Researcher: One isoleucine, set in a strand of a Syntrophomonadaceae thioesterase superfamily protein, meets side chains from separate helices of a minibinder.

The thioesterase is the target: MSRTVNLRHIEALIPLLNRSPYFQLLSMRMCALGKGFCRLEVDLERKHFNPFGSVHGGLCASLIDTAAYWAVYCDLPEEIGITSLDVTVDFVAPAQKGRLVVEGKSIRCGKTVCLALASVNDQDGKLIARGNSKMIVLAGRSISADVVSFLESDPLPPKFLS

The starting minibinder is: MSFDDDDFTEEELDELLKRAQKKFKDMGLTAEEFEANLEYLRKIKEENGSLSKADQAFFKAFQLLLRQAKN

Predicted structure:
Amino acid sequence: MSRTVNLRHIEALIPLLNRSPYFQLLSMRMCALGKGFCRLEVDLERKHFNPFGSVHGGLCASLIDTAAYWAVYCDLPEEIGITSLDVTVDFVAPAQKGRLVVEGKSIRCGKTVCLALASVNDQDGKLIARGNSKMIVLAGRSISADVVSFLESDPLPPKFLS
Amino acid sequence: MSFDDDDFTEEELDELLKRAQKKFKDMGLTAEEFEANLEYLRKIKEENGSLSKADQAFFKAFQLLLRQAKN
Repeated sequence: MSRTVNLRHIEALIPLLNRSPYFQLLSMRMCALGKGFCRLEVDLERKHFNPFGSVHGGLCASLIDTAAYWAVYCDLPEEIGITSLDVTVDFVAPAQKGRLVVEGKSIRCGKTVCLALASVNDQDGKLIARGNSKMIVLAGRSISADVVSFLESDPLPPKFLS
Repeated sequence: MSFDDDDFTEEELDELLKRAQKKFKDMGLTAEEFEANLEYLRKIKEENGSLSKADQAFFKAFQLLLRQAKN
């Protein structure tokens, strides 16, 4: 039986991620993070656009990669990390303004391989892009410890309730 | 359920293993890291009585990488 995620861990982690360099660079925000899922949002700015005035495909790819990664986070034991092997993106429709809503969903988190999907929708629910990622489980790593170390934050509460 | 039951054919798993091994080498994983992954999978085998087909394949890959790292 899987262990219960500690909500205090998640509440401390989300602000930490939201001030991290790449989150700041793209102005993306983690809004929710839990067992098998995450949600990001981006309020579109001129910096997000390709030379034709539509959301750059690279932003969508970054959002999908990020959402797929964090969607499996709560499925993993505390002293277990992952590394991404790929990200695959289908570009479905343009977007020119407003907010992107990004949802990641864990499909499988095995002992060695994790698979997750992610979708990017506009605020009206129109599908803009979708994708997936395969990730490899690596023992002897800790995602949260690496985040704390890089961002020089206070320690996080335990990931799981005892 | 394991990935073997739902997600990968044998051919797909073999391709995934090749890509993973290359990634591990490019990342510069150490002998200690390969040993940690072997111990993790041993504990899973003890708890479940067996490893899935995919988990066994990764176990073998970590064994090979560990031997190469010690040489």

Modeller: That is the target's I136. Every residue we discuss from 80 upward is the target's, and the lower numbers are the binder's. All structures and outcomes here come from prediction, with nothing measured in a lab.

Researcher: The first trial has F to I at position 8 and F to M at position 58. F8, in a loop, touches V113, while F58, in helix 4, covers T112, V113 and I136. Good idea or bad idea?

Modeller: Bad idea, as predicted binding drops sharply. I8 has no lasting contact and M58 loses V113. The rings may cover this patch better, though their effects can't be separated.

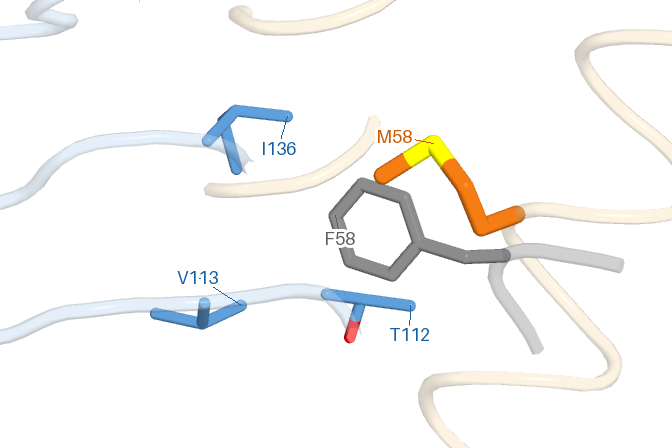
F to M at position 58 near T112, V113 and I136, with the old side chain gray, the new one orange and target residues blue. Dashes in these pictures mark polar contacts in a single prediction; the text goes by what most predictions agree on, which may be fewer bonds.

Researcher: In helix 2, take Q to E at position 21 and F to L at position 24. Q21 has no regular partner, and F24 lies against I136 and L138. Is this likely to be harmful?

Modeller: No, it is predicted to help, and both substitutions enter the parent sequence, our best design so far. L24 keeps the same partners, E21 has none, and R19 gains L85. Leucine may fit more comfortably, but either change could be responsible.

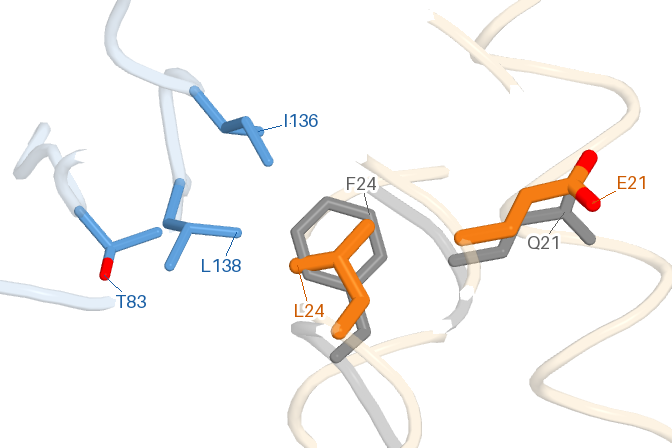
F to L at position 24 and Q to E at position 21, with T83, I136 and L138.

Researcher: Do D to Y at position 4 and N to Q at position 37 make a better binder? D4, in helix 1, has no stable contact. N37, in helix 3, meets L138 and A139 and hydrogen-bonds to A139's backbone.

Modeller: No, a worse one by prediction. Y4 grazes R108 and L115, and Q37 adds a backbone bond to V137. However, L24 loses I136 and F62 loses L138, which suggests disturbed packing.

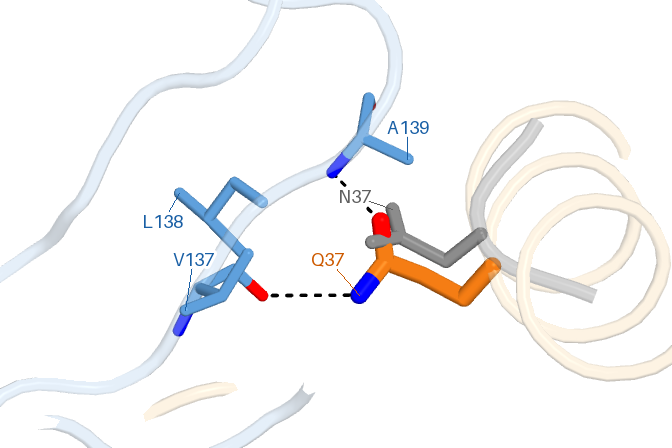
N to Q at position 37 beside V137, L138 and A139.

Researcher: Evaluate D to Y at position 4 alone, again replacing the unengaged aspartate.

Modeller: It is expected to match the parent sequence, which stays. Y4 rests against G110, apparently adding little.

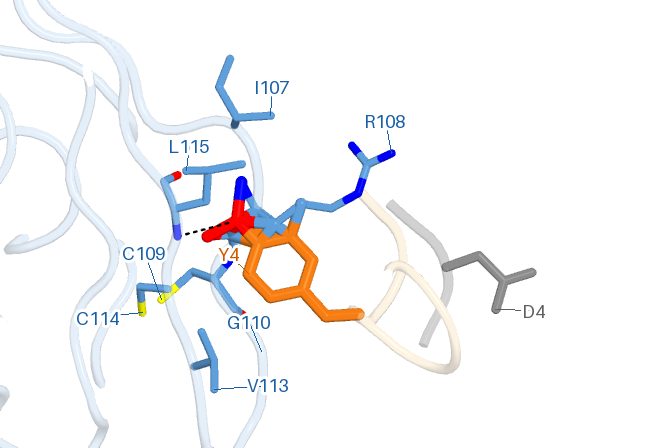
D to Y at position 4 near R108, G110 and L115, with the old binder laid onto the new pose.

Researcher: Consider K to R at position 23 and M to Q at position 27. Both old residues touch T83, and K23 hydrogen-bonds to S84's backbone. Does this variant bind less well?

Modeller: Yes, less well in the prediction. R23 keeps the backbone bond but trades T83 for I136, and Q27 hydrogen-bonds to T83. That bond may not repay the lost nonpolar contact.

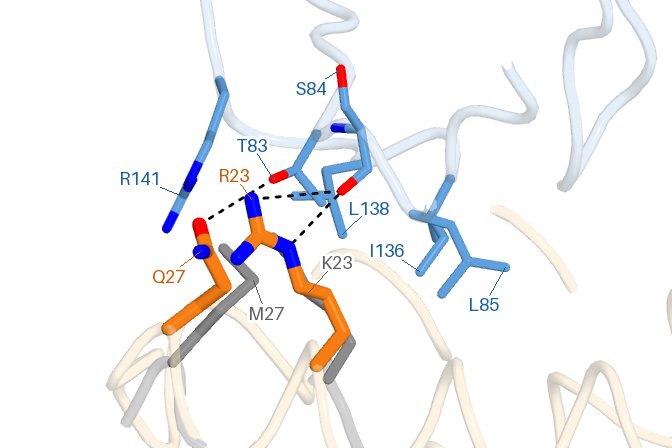
K to R at position 23 and M to Q at position 27 around T83, S84 and I136.

Researcher: How about A to L at position 20 with F to V at position 58? Both old residues meet I136, and F58 also covers T112 and V113. Good idea or bad?

Modeller: Bad, with a large fall in predicted affinity. L20 still meets I136, but V58 retains only T112, and L24 loses I136. Leucine may crowd the strand while valine leaves a gap.

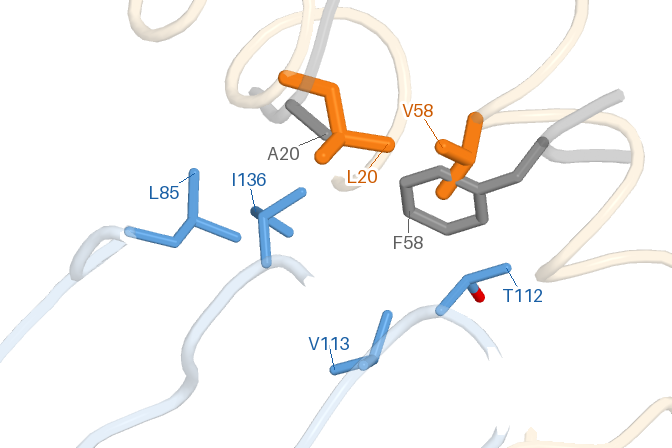
F to V at position 58 and A to L at position 20, with T112, V113 and I136.

Researcher: Is N to Q at position 37 likely to be harmful by itself? N37 sits against L138 and A139.

Modeller: Yes, it is predicted to hurt. Q37 again adds the V137 backbone bond, and F62 again loses L138. The longer amide seems to gain its bond at the expense of nearby packing.

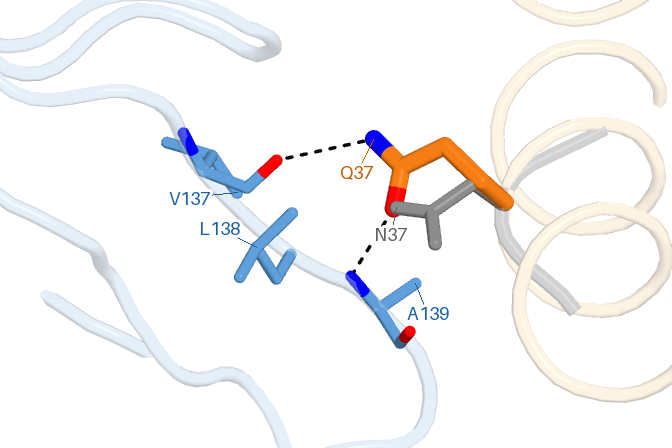
N to Q at position 37 alongside V137, L138 and A139.

Researcher: Do R to Q at position 19 and F to I at position 62 improve the binder? R19 touches L85 and forms a salt bridge with D86, close to the like-charged K134. F62, in helix 4, meets L138.

Modeller: No, the modelled binder is far worse. Q19 hydrogen-bonds to D86 and K134 but lacks the charge for a salt bridge, and I62 comes away from the target. Either loss could matter.

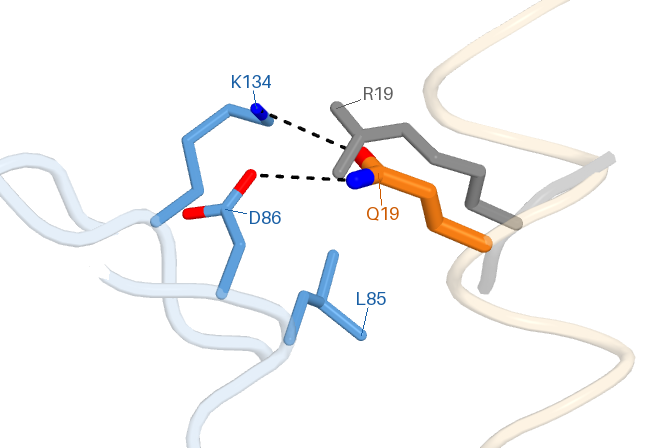
R to Q at position 19 with L85, D86 and K134.

Researcher: Evaluate D to Y at position 4 with A to I at position 36. D4 has no partner, and A36, in helix 3, just brushes A139 and G140.

Modeller: It is predicted to outperform the parent sequence, so both carry forward. Y4 meets L115, and I36 settles against A139. Since tyrosine alone makes little difference, isoleucine's added nonpolar surface probably helps, though the pair may cooperate.

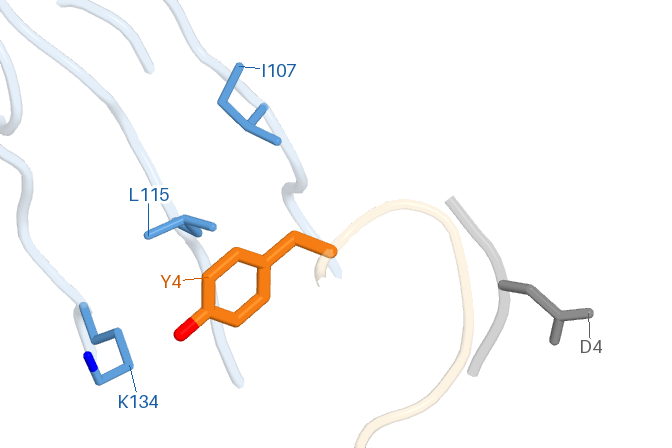
D to Y at position 4 near I107, L115 and K134, with the old binder superimposed on the new pose.

Researcher: With F to W at position 8 and A to M at position 20, is binding weaker? F8 touches V113, and A20 touches I136.

Modeller: Yes, predicted binding is weaker. W8 only skims K134, and M20 stays on I136 without adding partners. Extra bulk may fit poorly at either spot.

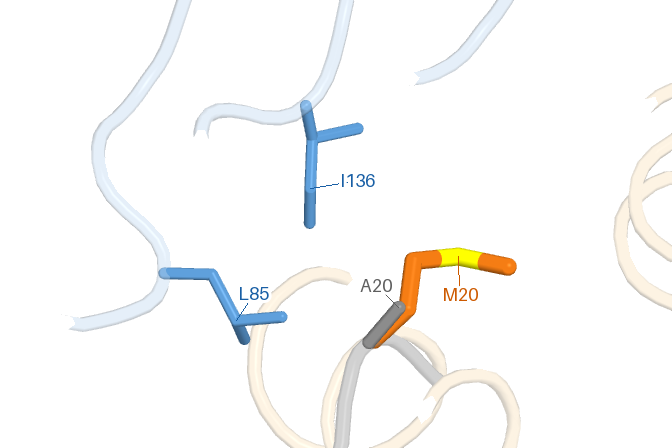
A to M at position 20 beside L85 and I136.

Researcher: Take R to E at position 19 and D to N at position 55. R19 pairs with D86. D55, in helix 4, touches K111 and T112 and hydrogen-bonds to the latter. Good idea or bad?

Modeller: Bad, because computed binding drops. E19 puts a negative charge beside D86, and N55 keeps the hydrogen bond but loses the packing. Repulsion plausibly contributes, as may the lost charge near K111.

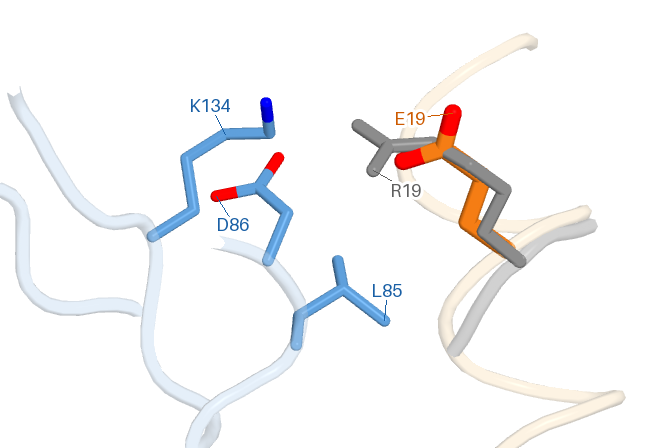
R to E at position 19 with L85, D86 and K134.

Researcher: Is A to V at position 54 likely to be harmful? A54, in helix 4, only grazes T112.

Modeller: No, it is predicted to be beneficial, and it joins the parent sequence. V54 lightly touches T112 and V113, Y4 gains a hydrogen bond to T112, and L16 loses V113. Valine may fill a little space, but these contacts don't clearly explain the gain.

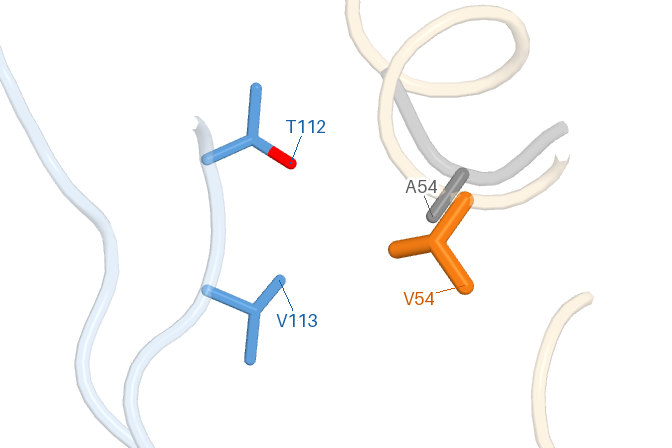
A to V at position 54 near T112 and V113.

Researcher: Does Y to F at position 4 make a better binder? Y4 now lies against G110 and V113, hydrogen-bonding to T112 and V113's backbone.

Modeller: No, predicted binding is about the same, so tyrosine stays. F4 lacks those bonds and rests against R108, V113, C114 and L115. The hydroxyl looks dispensable, perhaps because packing compensates.

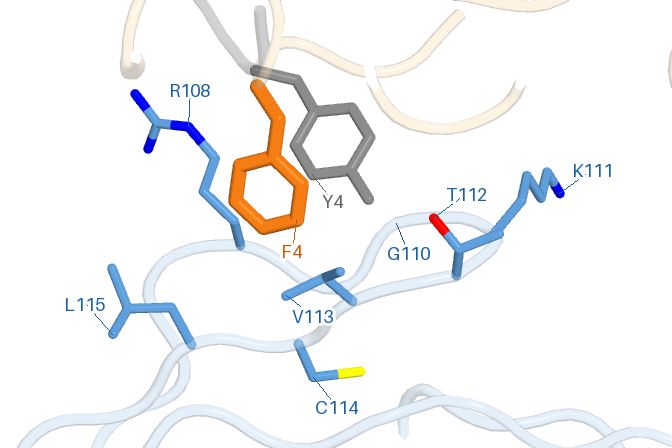
Y to F at position 4 among R108, T112, V113 and L115.

Researcher: Evaluate R to Q at position 19 with F to N at position 62, replacing the partners of D86 and L138, respectively.

Modeller: It is expected to fall far below the parent sequence. Q19 again exchanges the salt bridge for hydrogen bonds, N62 makes no lasting contact, and L24 also loses L138. Uncovering that leucine is probably costly, but neither substitution is isolated.

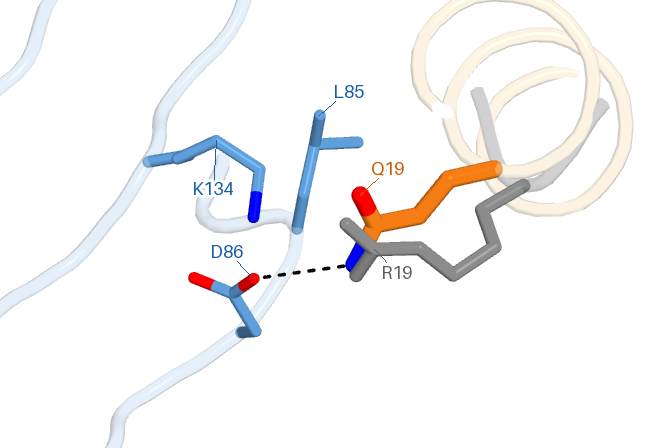
R to Q at position 19 beside L85, D86 and K134.

Researcher: Do M to L at position 27 and D to S at position 55 weaken binding? M27 touches T83. D55 meets K111 and hydrogen-bonds to T112's side chain and backbone.

Modeller: Yes, the prediction is weaker. L27 keeps T83, but S55 hardly reaches K111 or T112, and Y4 loses its hydrogen bonds. Serine may be too short to hold this loop, although leucine could share the cost.

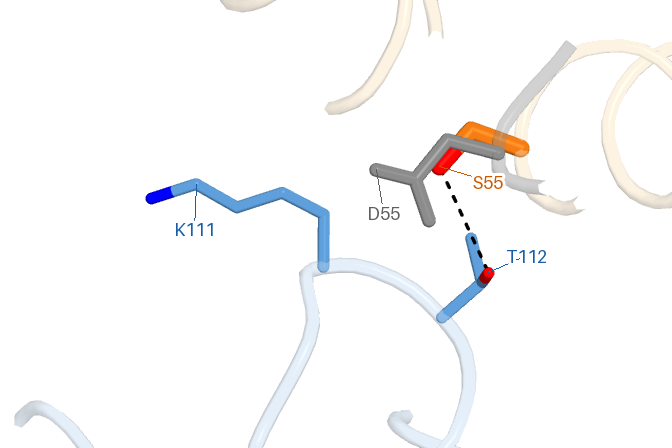
D to S at position 55 near K111 and T112.

Researcher: And Y to D at position 40, where the helix 3 tyrosine spans I80 and A139: good idea or bad?

Modeller: Bad, as modelled affinity falls. D40 keeps only A139, and D7 loses its salt bridge with R108. A short, charged side chain seems a poor cover for the nonpolar I80.

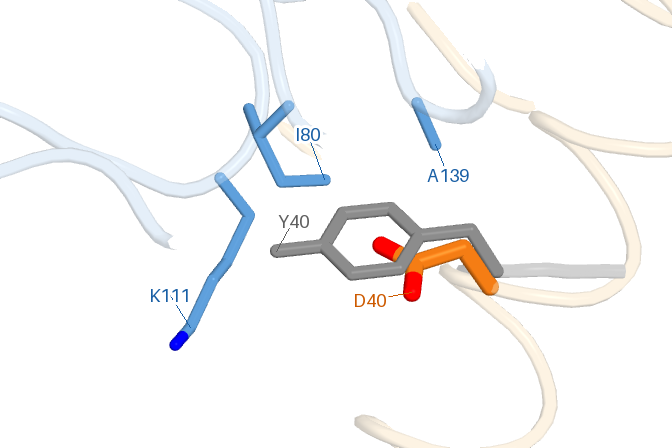
Y to D at position 40 with I80, K111 and A139.

Researcher: Are L to F at position 24 and E to L at position 33 likely to be harmful? L24 meets I136 and L138, while E33, in helix 3, forms a salt bridge with R141.

Modeller: Yes, they are predicted to hurt. F24 keeps the same partners, and L33 lies against G140 and R141 with no charge to pair. The lost salt bridge, the restored ring or both could be responsible.

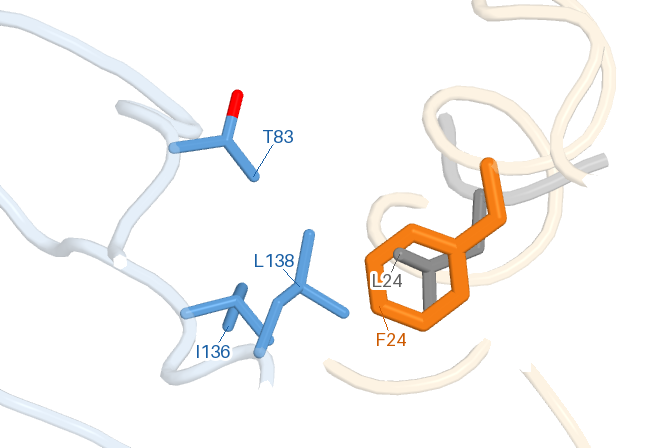
L to F at position 24 near T83, I136 and L138.

Researcher: Which design is best overall, and what does this target want?

Modeller: The best carries Y4, E21, L24, I36 and V54. Its interface is confidently modelled, and it is predicted to bind far better than the start.

Its sequence is: MSFYDDDFTEEELDELLKRAEKKLKDMGLTAEEFEINLEYLRKIKEENGSLSKVDQAFFKAFQLLLRQAKN

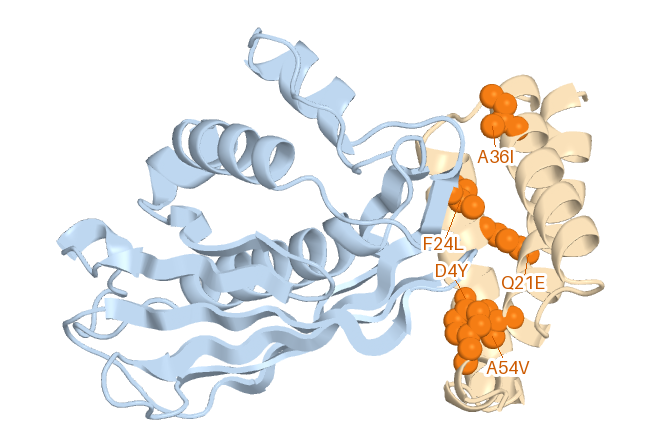
The final complex, with the target pale blue, the binder pale orange and side chains that differ from the start as orange spheres.

Modeller: The predictions favor nonpolar cover for the target's strands: F8 by L115, a small A20 on I136, L24 across I136 and L138, F58 by T112 and V113, F62 on L138 and Y40 over I80. K23 and M27 suit T83, and modest branched side chains suit positions 36 and 54. Around that core, they favor R19 facing D86, E33 facing R141, D55 at the K111 and T112 loop, and the short amide N37 against A139's backbone. Position 4 takes either tyrosine or phenylalanine.

They disfavor lengthening N37, putting aspartate at position 40, replacing the phenylalanines at 8, 58 and 62, enlarging A20, and removing or reversing the paired charges. The evidence is firmest for positions 37, 40 and 54, where substitutions appear alone. Most other preferences are inferred from pairs.